Designing an antibody Fv against a PucR helix-turn-helix protein

The target is a PucR C-terminal helix-turn-helix domain-containing protein from Actinomycetes.

Target sequence: MALVRHREGGIAGLVAPAEADAHARELLGPLGGSAPLTETLRTWLSLHGSWDRTAAALSVHRNTVRQRITRCATLLDADLDDPDVRMELWFALGRTDPPG

Starting Fv, numbered sequentially along each chain: VH: EVQLQQSGPELVQPGASVKISCKTSGYTFTFNSMHWVKQSHGKSLEWIGGIQLLSGRASYKQSFKDKATLTVDKSSSTAYMELNSLTSEDSAVYYCATGNMAYWGQGTLVTVSA VL: DILLTQSPAILSVSPGERVSFSCRASQSYGDLLHWFQQRINGSPRLLIEYATNLKSGIPSRFSGSGSGTDFTLTINSVESEDIADYYCQQPDGLLRTFGSGTKLEIK

A model of the two together, with the target as the first chain:
């Protein structure tokens, strides 16, 4: 790519899109493209780790949210309570193509 | 291709400290945790703790919170475990493992002599 | 804390026999259970992840089954190179819990 158009704002505008996409795919690869895990993780992060609000947003039981988030942490081998991990995941999730 | 190279064997006196290194190659040192495992001679595997490679935040099994300190140096792709106040009960082989524990170091023998 | 009970402590079998290793968890995390092999003087080797998923490069005579609290590792026809200690492990986010291990002997 000889010319890259950056989205304005934040750290996303400071990185090359192709490198950011490759990074996101490598980071999120262990989730296996699972839509339920990815959607739950994205929603949970956006709601600051709130189990109840995430469950309401996804129309699932809070235990389902907990099981999915625990599975994400295990698959990623990562501490999801770590703010640096949450930042990296949030950035990566913004780069992935949504299903369909 | 992914390799974890641990530092060599240690023979130390009771009360001393030891710092074991685990250098990674062929692996991106930013996304996974490095885990540390103890195995005393003839005994099972015992998880000590893990360190988030991105941030350097560590979590420990309760019994190791006052014994082990995990750190990471991202610039050299090396993780460390320091064991303090060594006793004969700390004599063991210590392993590092990453990639959701698919990749293991060769082990570091620590012998605490009387 | 999670407790993983492996039984028996020692399995002694003849070459070619089918052998099964039992792992029982005190809490259920669905299929979150892994199996490791450790040969004498070797590092642990991941055999099976998520109860049933055989890792690339592991012989097909190995298989895993179970979910919830009861898990089984099976070697369909034991070979001499399978002499080792076998451990189950239950991950929970960053935390890892190992079972006590089962030693496989060939008679």
């Amino acid at each position: 790519m000889a010319l890259v158009r950056h989205r304005e704002g934040g750290i996303a505008g400071l990185v090359a899109p192709a490198e950011a996409d490759a990074h996101a795919r490598e980071l999120l690869g262990p989730l296996g493209g699972s839509a339920p895990l990815t959607e739950t993780l994205r929603t949970w992060l956006s709601l600051h780790g709130s189990w109840d609000r995430t469950a309401a947003a996804l129309s699932v039981h809070r235990n389902t949210v907990r099981q999915r988030i625990t599975r994400c942490a295990t698959l990623l081998d990562a501490d999801l309570d770590d703010p640096d991990v949450r930042m990296e995941l949030w950035f990566a999730l913004g780069r992935t193509d949504p299903p369909g | 291709e992914v390799q974890l190279q641990q530092s060599g064997p240690e023979l130390v006196q009771p009360g001393a400290s030891v710092k074991i290194s685990c250098k990674t190659s062929g692996y991106t040192f930013t996304f996974n945790s490095m885990h540390w495992v103890k195995q005393s001679h003839g005994k099972s595997l015992e998880w000590i703790g893990g360190i988030q490679l991105l941030s350097g935040r560590a979590s420990y099994k309760q019994s190791f919170k006052d014994k082990a300190t995990l750190t990471v140096d991202k610039s050299s792709s090396t993780a460390y475990m320091e064991l303090n106040s060594l006793t004969s009960e700390d004599s063991a082989v210590y392993y590092c493992a990453t990639g959701n524990m698919a990749y293991w170091g060769q082990g570091t023998l620590v012998t605490v002599s009387a | 804390d999670i407790l993983l009970t492996q039984s028996p402590a020692i399995l002694s079998v003849s070459p070619g026999e089918r052998v099964s290793f039992s792992c029982r968890a005190s809490q259920s995390y669905g299929d979150l259970l892994h199996w490791f092999q450790q040969r004498i003087n070797g590092s642990p080797r991941l055999l099976i992840e998520y109860a049933t998923n055989l890792k690339s490069g592991i012989p097909s005579r190995f298989s895993g089954s179970g979910s919830g609290t009861d898990f089984t590792l099976t070697i369909n026809s034991v070979e001499s190179e399978d002499i080792a200690d076998y451990y189950c492990q239950q991950p929970d986010g960053l935390l890892r819990t190992f079972g006590s291990g089962t030693k496989l002997e060939i008679k």

All structures and outcomes here come from computational predictions of the binding interface, and none is measured.

Candidate 1. Problem: In CDR-L3, light D92 only grazes target T70 and T74, and light L94 grazes target D77. What do the swaps light D92N and L94I do? Solution: The modelled interface improves, and this becomes the current lead. Light N92 keeps the same faint contacts, while light I94 brushes target A78. Removing a negative charge may suit this acidic site, but the contacts do not explain the gain.

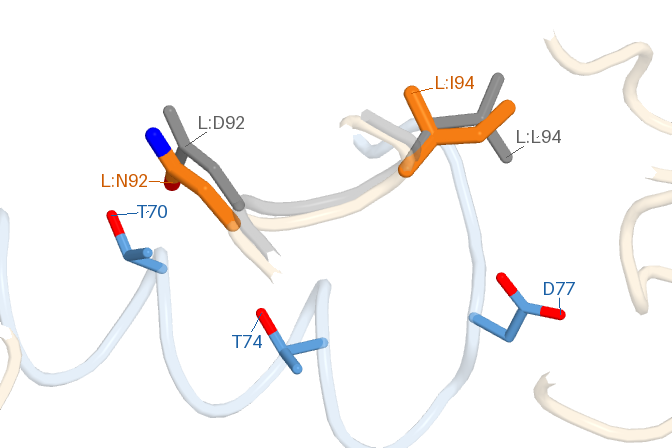
Light D92N and L94I, with old side chains in gray, new ones in orange, and target T70, T74 and D77 in blue. In every panel, a dashed line is a polar contact in that particular model; the discussion ignores those that don't recur across predictions.

Candidate 2. Problem: Heavy F31 in CDR-H1 nestles among target L27, L76, A78, V85, E88 and L89, and light P91 in CDR-L3 rests on target T74. How do heavy F31I and light P91L fare? Solution: The candidate is a better predicted binder, and both swaps carry forward. Each new residue keeps the same partners. Branched aliphatic side chains may fit these surfaces more comfortably, though neither swap can be credited alone.

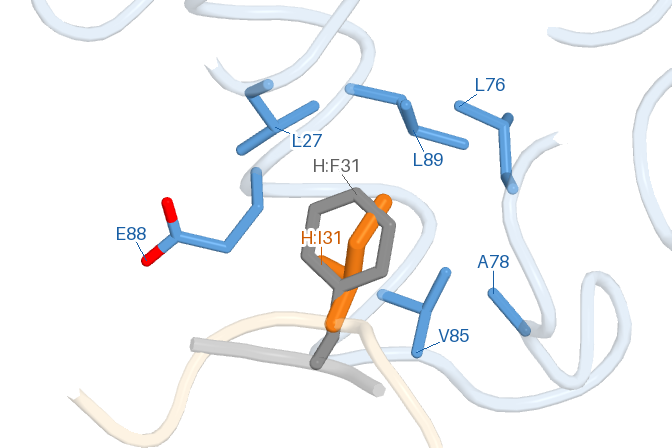
Heavy F31I with target L27, L76, A78, V85, E88 and L89.

Candidate 3. Problem: Heavy T30 in CDR-H1 has no stable contact, heavy I31 occupies that largely hydrophobic patch, and light D31 in CDR-L1 forms a salt bridge with target R71. What follows from heavy T30V, heavy I31F and light D31G? Solution: The candidate comes out behind in the prediction and is dropped. Heavy V30 skims target H23 and L27, heavy F31 covers the same patch, and light G31 has no lasting contact. The lost salt bridge is a plausible cost, perhaps alongside the return to phenylalanine.

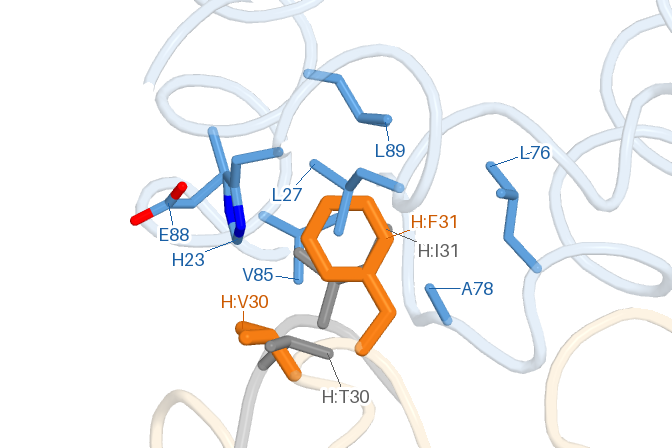
Heavy I31F and T30V with target H23, L27, L76, V85 and nearby residues.

Candidate 4. Problem: Light D31 pairs with target R71, and light N92 lightly touches target T70 and T74. Do light D31E and N92W make a difference? Solution: The prediction is about level, so the current lead stays. Glutamate preserves the salt bridge, and tryptophan lies against target T70. Either acid appears to serve, and the added bulk brings no evident net benefit.

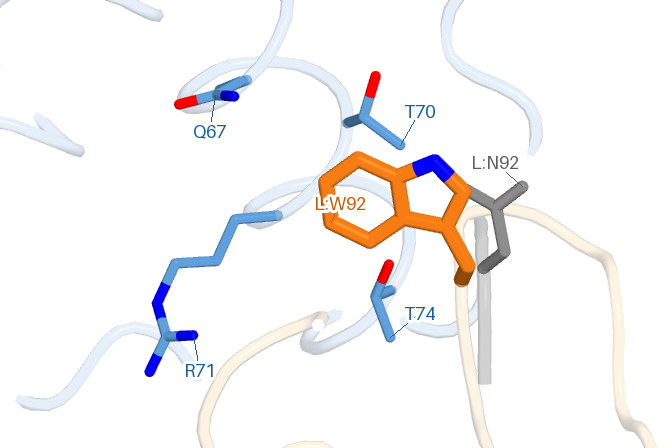
Light N92W with target Q67, T70, R71 and T74.

Candidate 5. Problem: Heavy S33 in CDR-H1 hydrogen-bonds to the target D77 backbone through both backbone and side chain. Heavy R57 in CDR-H2 salt-bridges target D79, bonds to the D81 backbone and touches D82. What about heavy S33Y with R57V? Solution: The modelled interface deteriorates. Tyrosine keeps the backbone pairing and spreads across target D77 to D79, but valine only brushes D82. Losing a positive charge beside this acidic loop probably outweighs the new contacts.

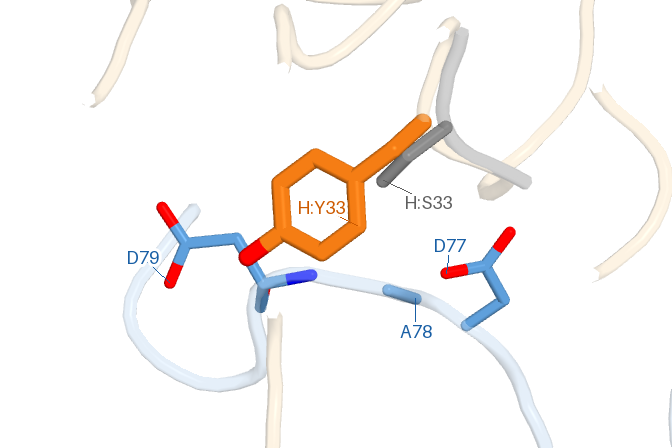
Heavy S33Y with target D77, A78 and D79.

Candidate 6. Problem: Heavy S33 holds target D77, while heavy L54 in CDR-H2 leans on target D84 and E88. What happens with heavy S33E and L54Q? Solution: This is a far poorer predicted binder. The Fv docks differently, with heavy E33 salt-bridging target R71 and heavy Q54 hydrogen-bonding to target D77. An acid facing the acidic loop may make the original arrangement unfavorable.

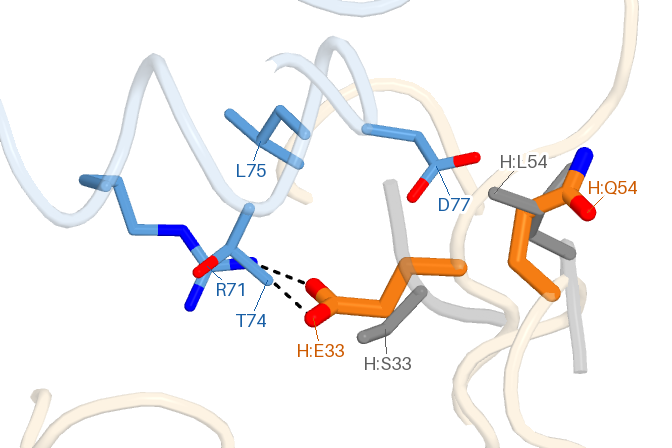
Heavy S33E and L54Q with target R71, T74, L75 and D77, the old binder overlaid on the new pose.

Candidate 7. Problem: Heavy I31 sits in the hydrophobic patch, and light D31 pairs with target R71. Where do heavy I31R and light D31V leave the design? Solution: It falls far behind in the prediction. Arginine leaves the patch for a salt bridge with target E26, and valine scarcely reaches R71. One new charge pair apparently cannot replace both the nonpolar packing and the old salt bridge.

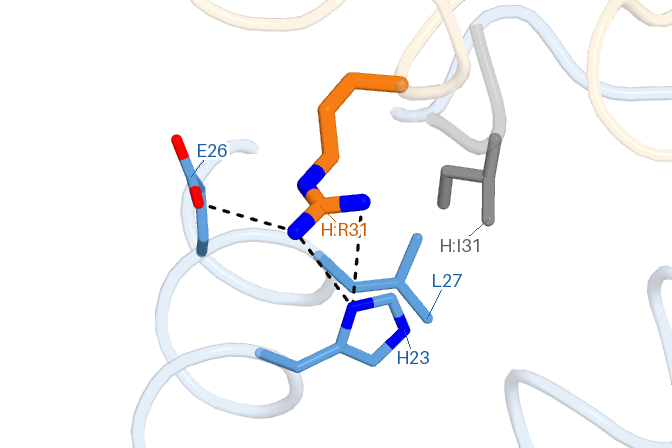
Heavy I31R with target H23, E26 and L27, the old binder overlaid on the new pose.

Candidate 8. Problem: Heavy S33 bonds to target D77. In CDR-H2, heavy Q52 touches target V85, and heavy L54 touches D84 and E88. How do heavy S33V, Q52S and L54P compare? Solution: They come out ahead in the prediction, and all three enter the current lead. Valine keeps the backbone bond and adds contact with target A78, serine hydrogen-bonds to target D82, and proline covers target D84 and V85. Heavy R57 also gains a salt bridge with target D81. Compact side chains may let CDR-H2 settle against the acidic loop, although their separate contributions are unknown.

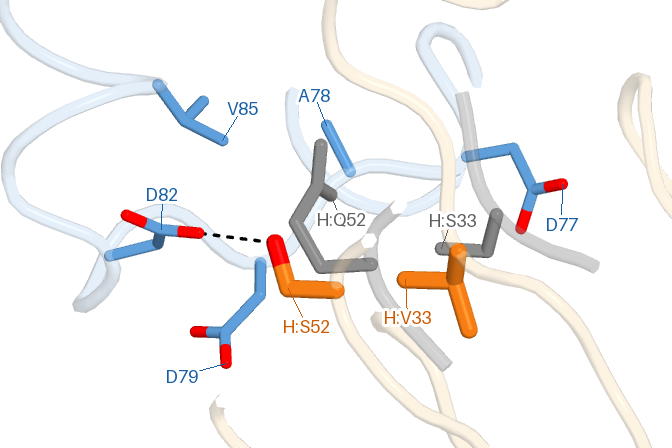
Heavy Q52S and S33V with target D77, A78, D79, D82 and V85.

Candidate 9. Problem: Heavy P54 covers target D84 and V85, and light R96 in CDR-L3 salt-bridges target D77. What do heavy P54W and light R96Y bring? Solution: The pair is expected to hurt greatly. Tryptophan lies on target E88 instead, heavy S52 loses its bond to D82, and tyrosine offers D77 a neutral hydrogen bond. Crowding in CDR-H2 and the missing positive charge could both contribute.

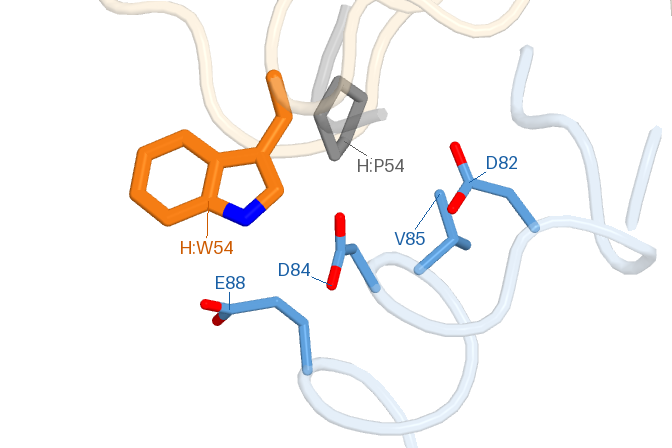
Heavy P54W with target D82, D84, V85 and E88.

Candidate 10. Problem: Heavy I31 fills the hydrophobic patch, and heavy S55 in CDR-H2 bonds to target D82 through backbone and side chain. What is the effect of heavy I31L and S55G? Solution: The modelled interface holds about steady, and the current lead is retained. Leucine stays in the patch, trading target E88 for L89, while glycine keeps the backbone bond. This suggests that the serine hydroxyl is dispensable here.

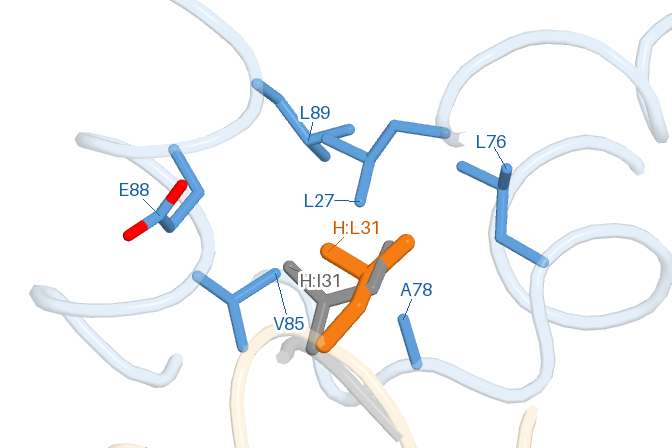
Heavy I31L with target L27, L76, A78, V85, E88 and L89.

Candidate 11. Problem: Heavy I31 contacts target L27, L76, A78, V85 and E88, while heavy G99 in CDR-H3 grazes target D77. How do heavy I31D and G99Y turn out? Solution: They make a poorer predicted binder. Aspartate keeps only target L27 and E88, placing its charge near the latter's, and tyrosine still just grazes D77. Lost hydrophobic contact and repulsion are the likely causes.

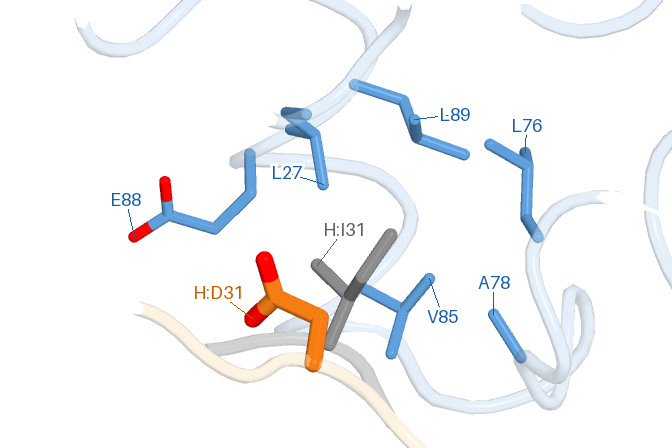
Heavy I31D with target L27, L76, A78, V85, E88 and L89.

Candidate 12. Problem: Heavy Y27 in CDR-H1 hydrogen-bonds to target E26, and heavy S52 touches target D79 and bonds to D82. What comes of heavy Y27V and S52M? Solution: The modelled interface deteriorates sharply. Valine loses target E26, methionine retains only D79, and heavy P54 comes away from D84 and V85. Besides the loss of two hydrogen bonds, the longer side chain may push CDR-H2 outward.

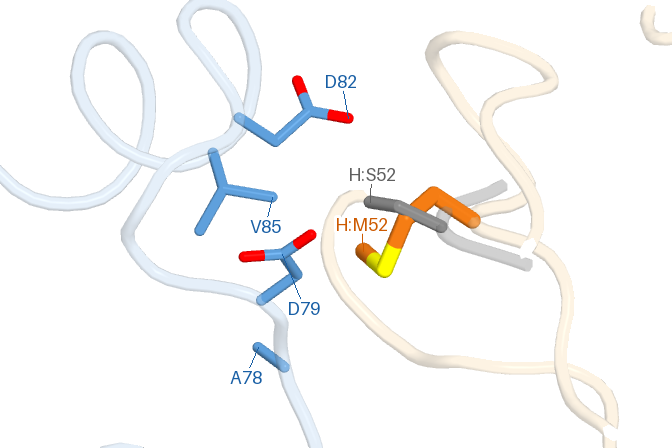
Heavy S52M with target A78, D79, D82 and V85.

Candidate 13. Problem: Heavy P54 rests on target D84 and V85. Heavy N100 in CDR-H3 bonds to the target T74 backbone and, through its own backbone, to D77. What do heavy P54A and N100D change? Solution: The candidate lands behind in the prediction. Alanine loses target V85, while aspartate loses the T74 bond and sits beside negatively charged D77. Unlike asparagine, aspartate cannot donate a side-chain hydrogen bond, which probably adds to the cost of repulsion.

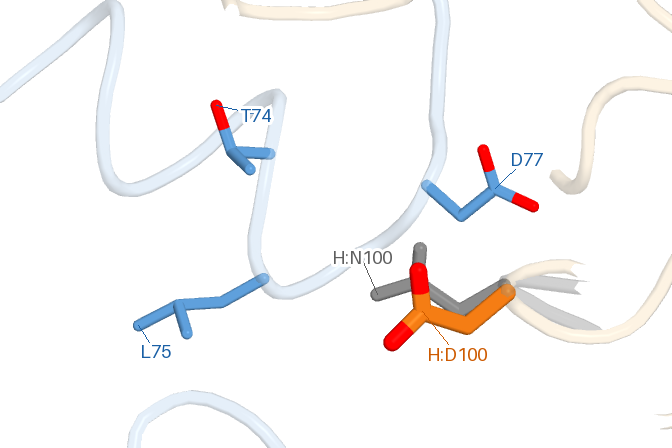
Heavy N100D with target T74, L75 and D77.

Candidate 14. Problem: Heavy Y27 bonds to target E26, and heavy G99 hardly meets target D77. Do heavy Y27R and G99Q shift the balance? Solution: Predicted binding is essentially unchanged, and neither swap is kept. Arginine salt-bridges target E26, and the glutamine backbone bonds to D77. The salt bridge may simply substitute for tyrosine's hydrogen bond.

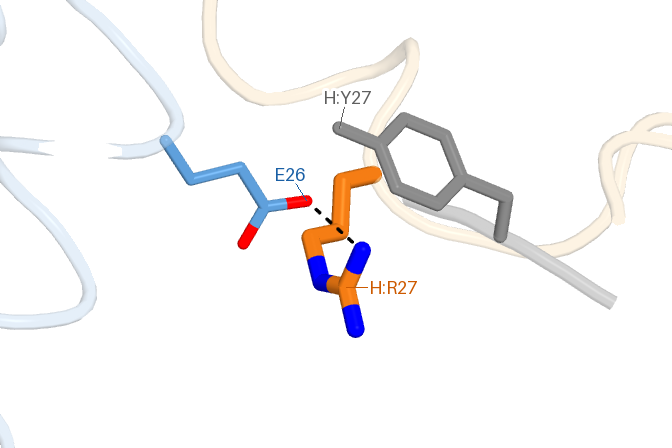
Heavy Y27R with target E26, the old binder overlaid on the new pose.

Candidate 15. Problem: Heavy I31 occupies the hydrophobic patch, heavy N100 links target T74 and D77, and the backbone of light G93 in CDR-L3 bonds to T74. What results from heavy I31L, heavy N100D and light G93D? Solution: Together they give a much poorer predicted binder. The Fv shifts, moving heavy L31 onto target E26, L27 and P30, and heavy D100 onto L75, while light D93 bonds to T74. Since leucine is tolerated in candidate 10, the two added acids are the likelier cause.

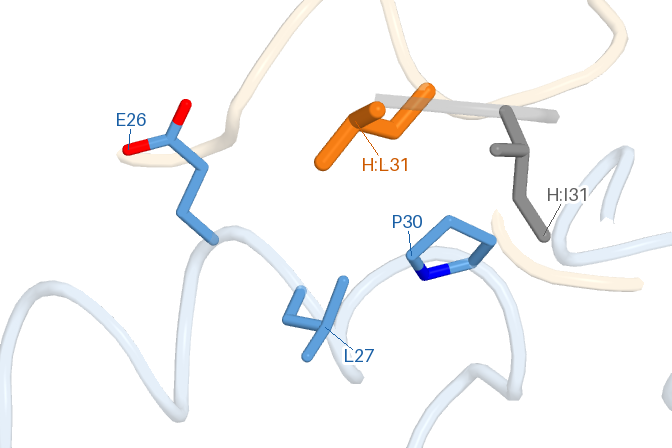
Heavy I31L with target E26, L27 and P30, the old binder overlaid on the new pose.

Candidate 16. Problem: Heavy S52 fits against target D79 and D82, and light L32 in CDR-L1 touches target T74. How does the design respond to heavy S52N and light L32R? Solution: These swaps are expected to hurt badly. Asparagine bonds to target D82 but loses serine's packing, and heavy V33 and P54 shed contacts too. Arginine still touches target T74 but approaches positively charged R71. Both crowding and repulsion seem plausible.

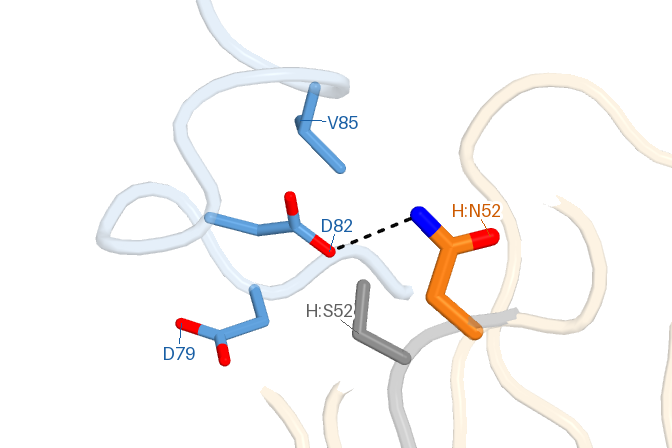
Heavy S52N with target D79, D82 and V85.

Candidate 17. Problem: The heavy N100 side chain and the light G93 backbone both hydrogen-bond to target T74. What happens with heavy N100V and light G93L? Solution: The modelled interface deteriorates, and the current lead stands. Leucine keeps the backbone bond and adds contact with target T70, while valine holds D77 but loses T74. The missing amide hydrogen bond is a likely reason.

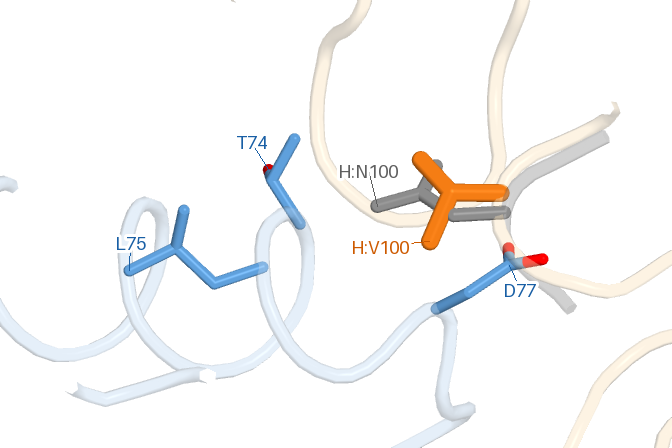
Heavy N100V with target T74, L75 and D77.

The best design overall is candidate 8, a far better predicted binder than the start. It carries heavy F31I, S33V, Q52S and L54P, with light P91L, D92N and L94I.

Final sequences: VH: EVQLQQSGPELVQPGASVKISCKTSGYTFTINVMHWVKQSHGKSLEWIGGISLPSGRASYKQSFKDKATLTVDKSSSTAYMELNSLTSEDSAVYYCATGNMAYWGQGTLVTVSA VL: DILLTQSPAILSVSPGERVSFSCRASQSYGDLLHWFQQRINGSPRLLIEYATNLKSGIPSRFSGSGSGTDFTLTINSVESEDIADYYCQQLNGILRTFGSGTKLEIK

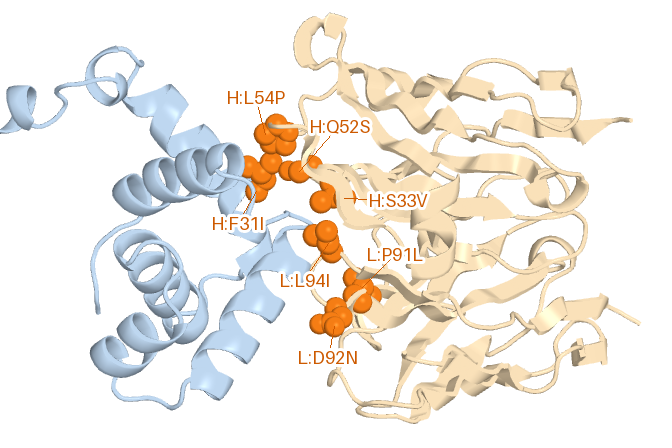
The whole final complex, with the target in pale blue, the binder in pale orange and side chains that differ from the start as orange spheres.

The predictions favor an aliphatic residue, isoleucine or leucine, at heavy 31 for the patch around target L27, L76 and V85. Along target D77 to V85, they favor compact heavy V33, S52 and P54, supported by positive charges from heavy R57 and light R96. They also favor an amide at heavy 100 for the target T74 backbone, an acid at light 31 for target R71, and tyrosine or arginine at heavy 27 for target E26.

The choices to avoid appear to be charge at heavy 31, acids at heavy 33 or 100, larger side chains at heavy 52 or 54, and positive charge at light 32. Because every candidate combines swaps, these single-position preferences remain inferences.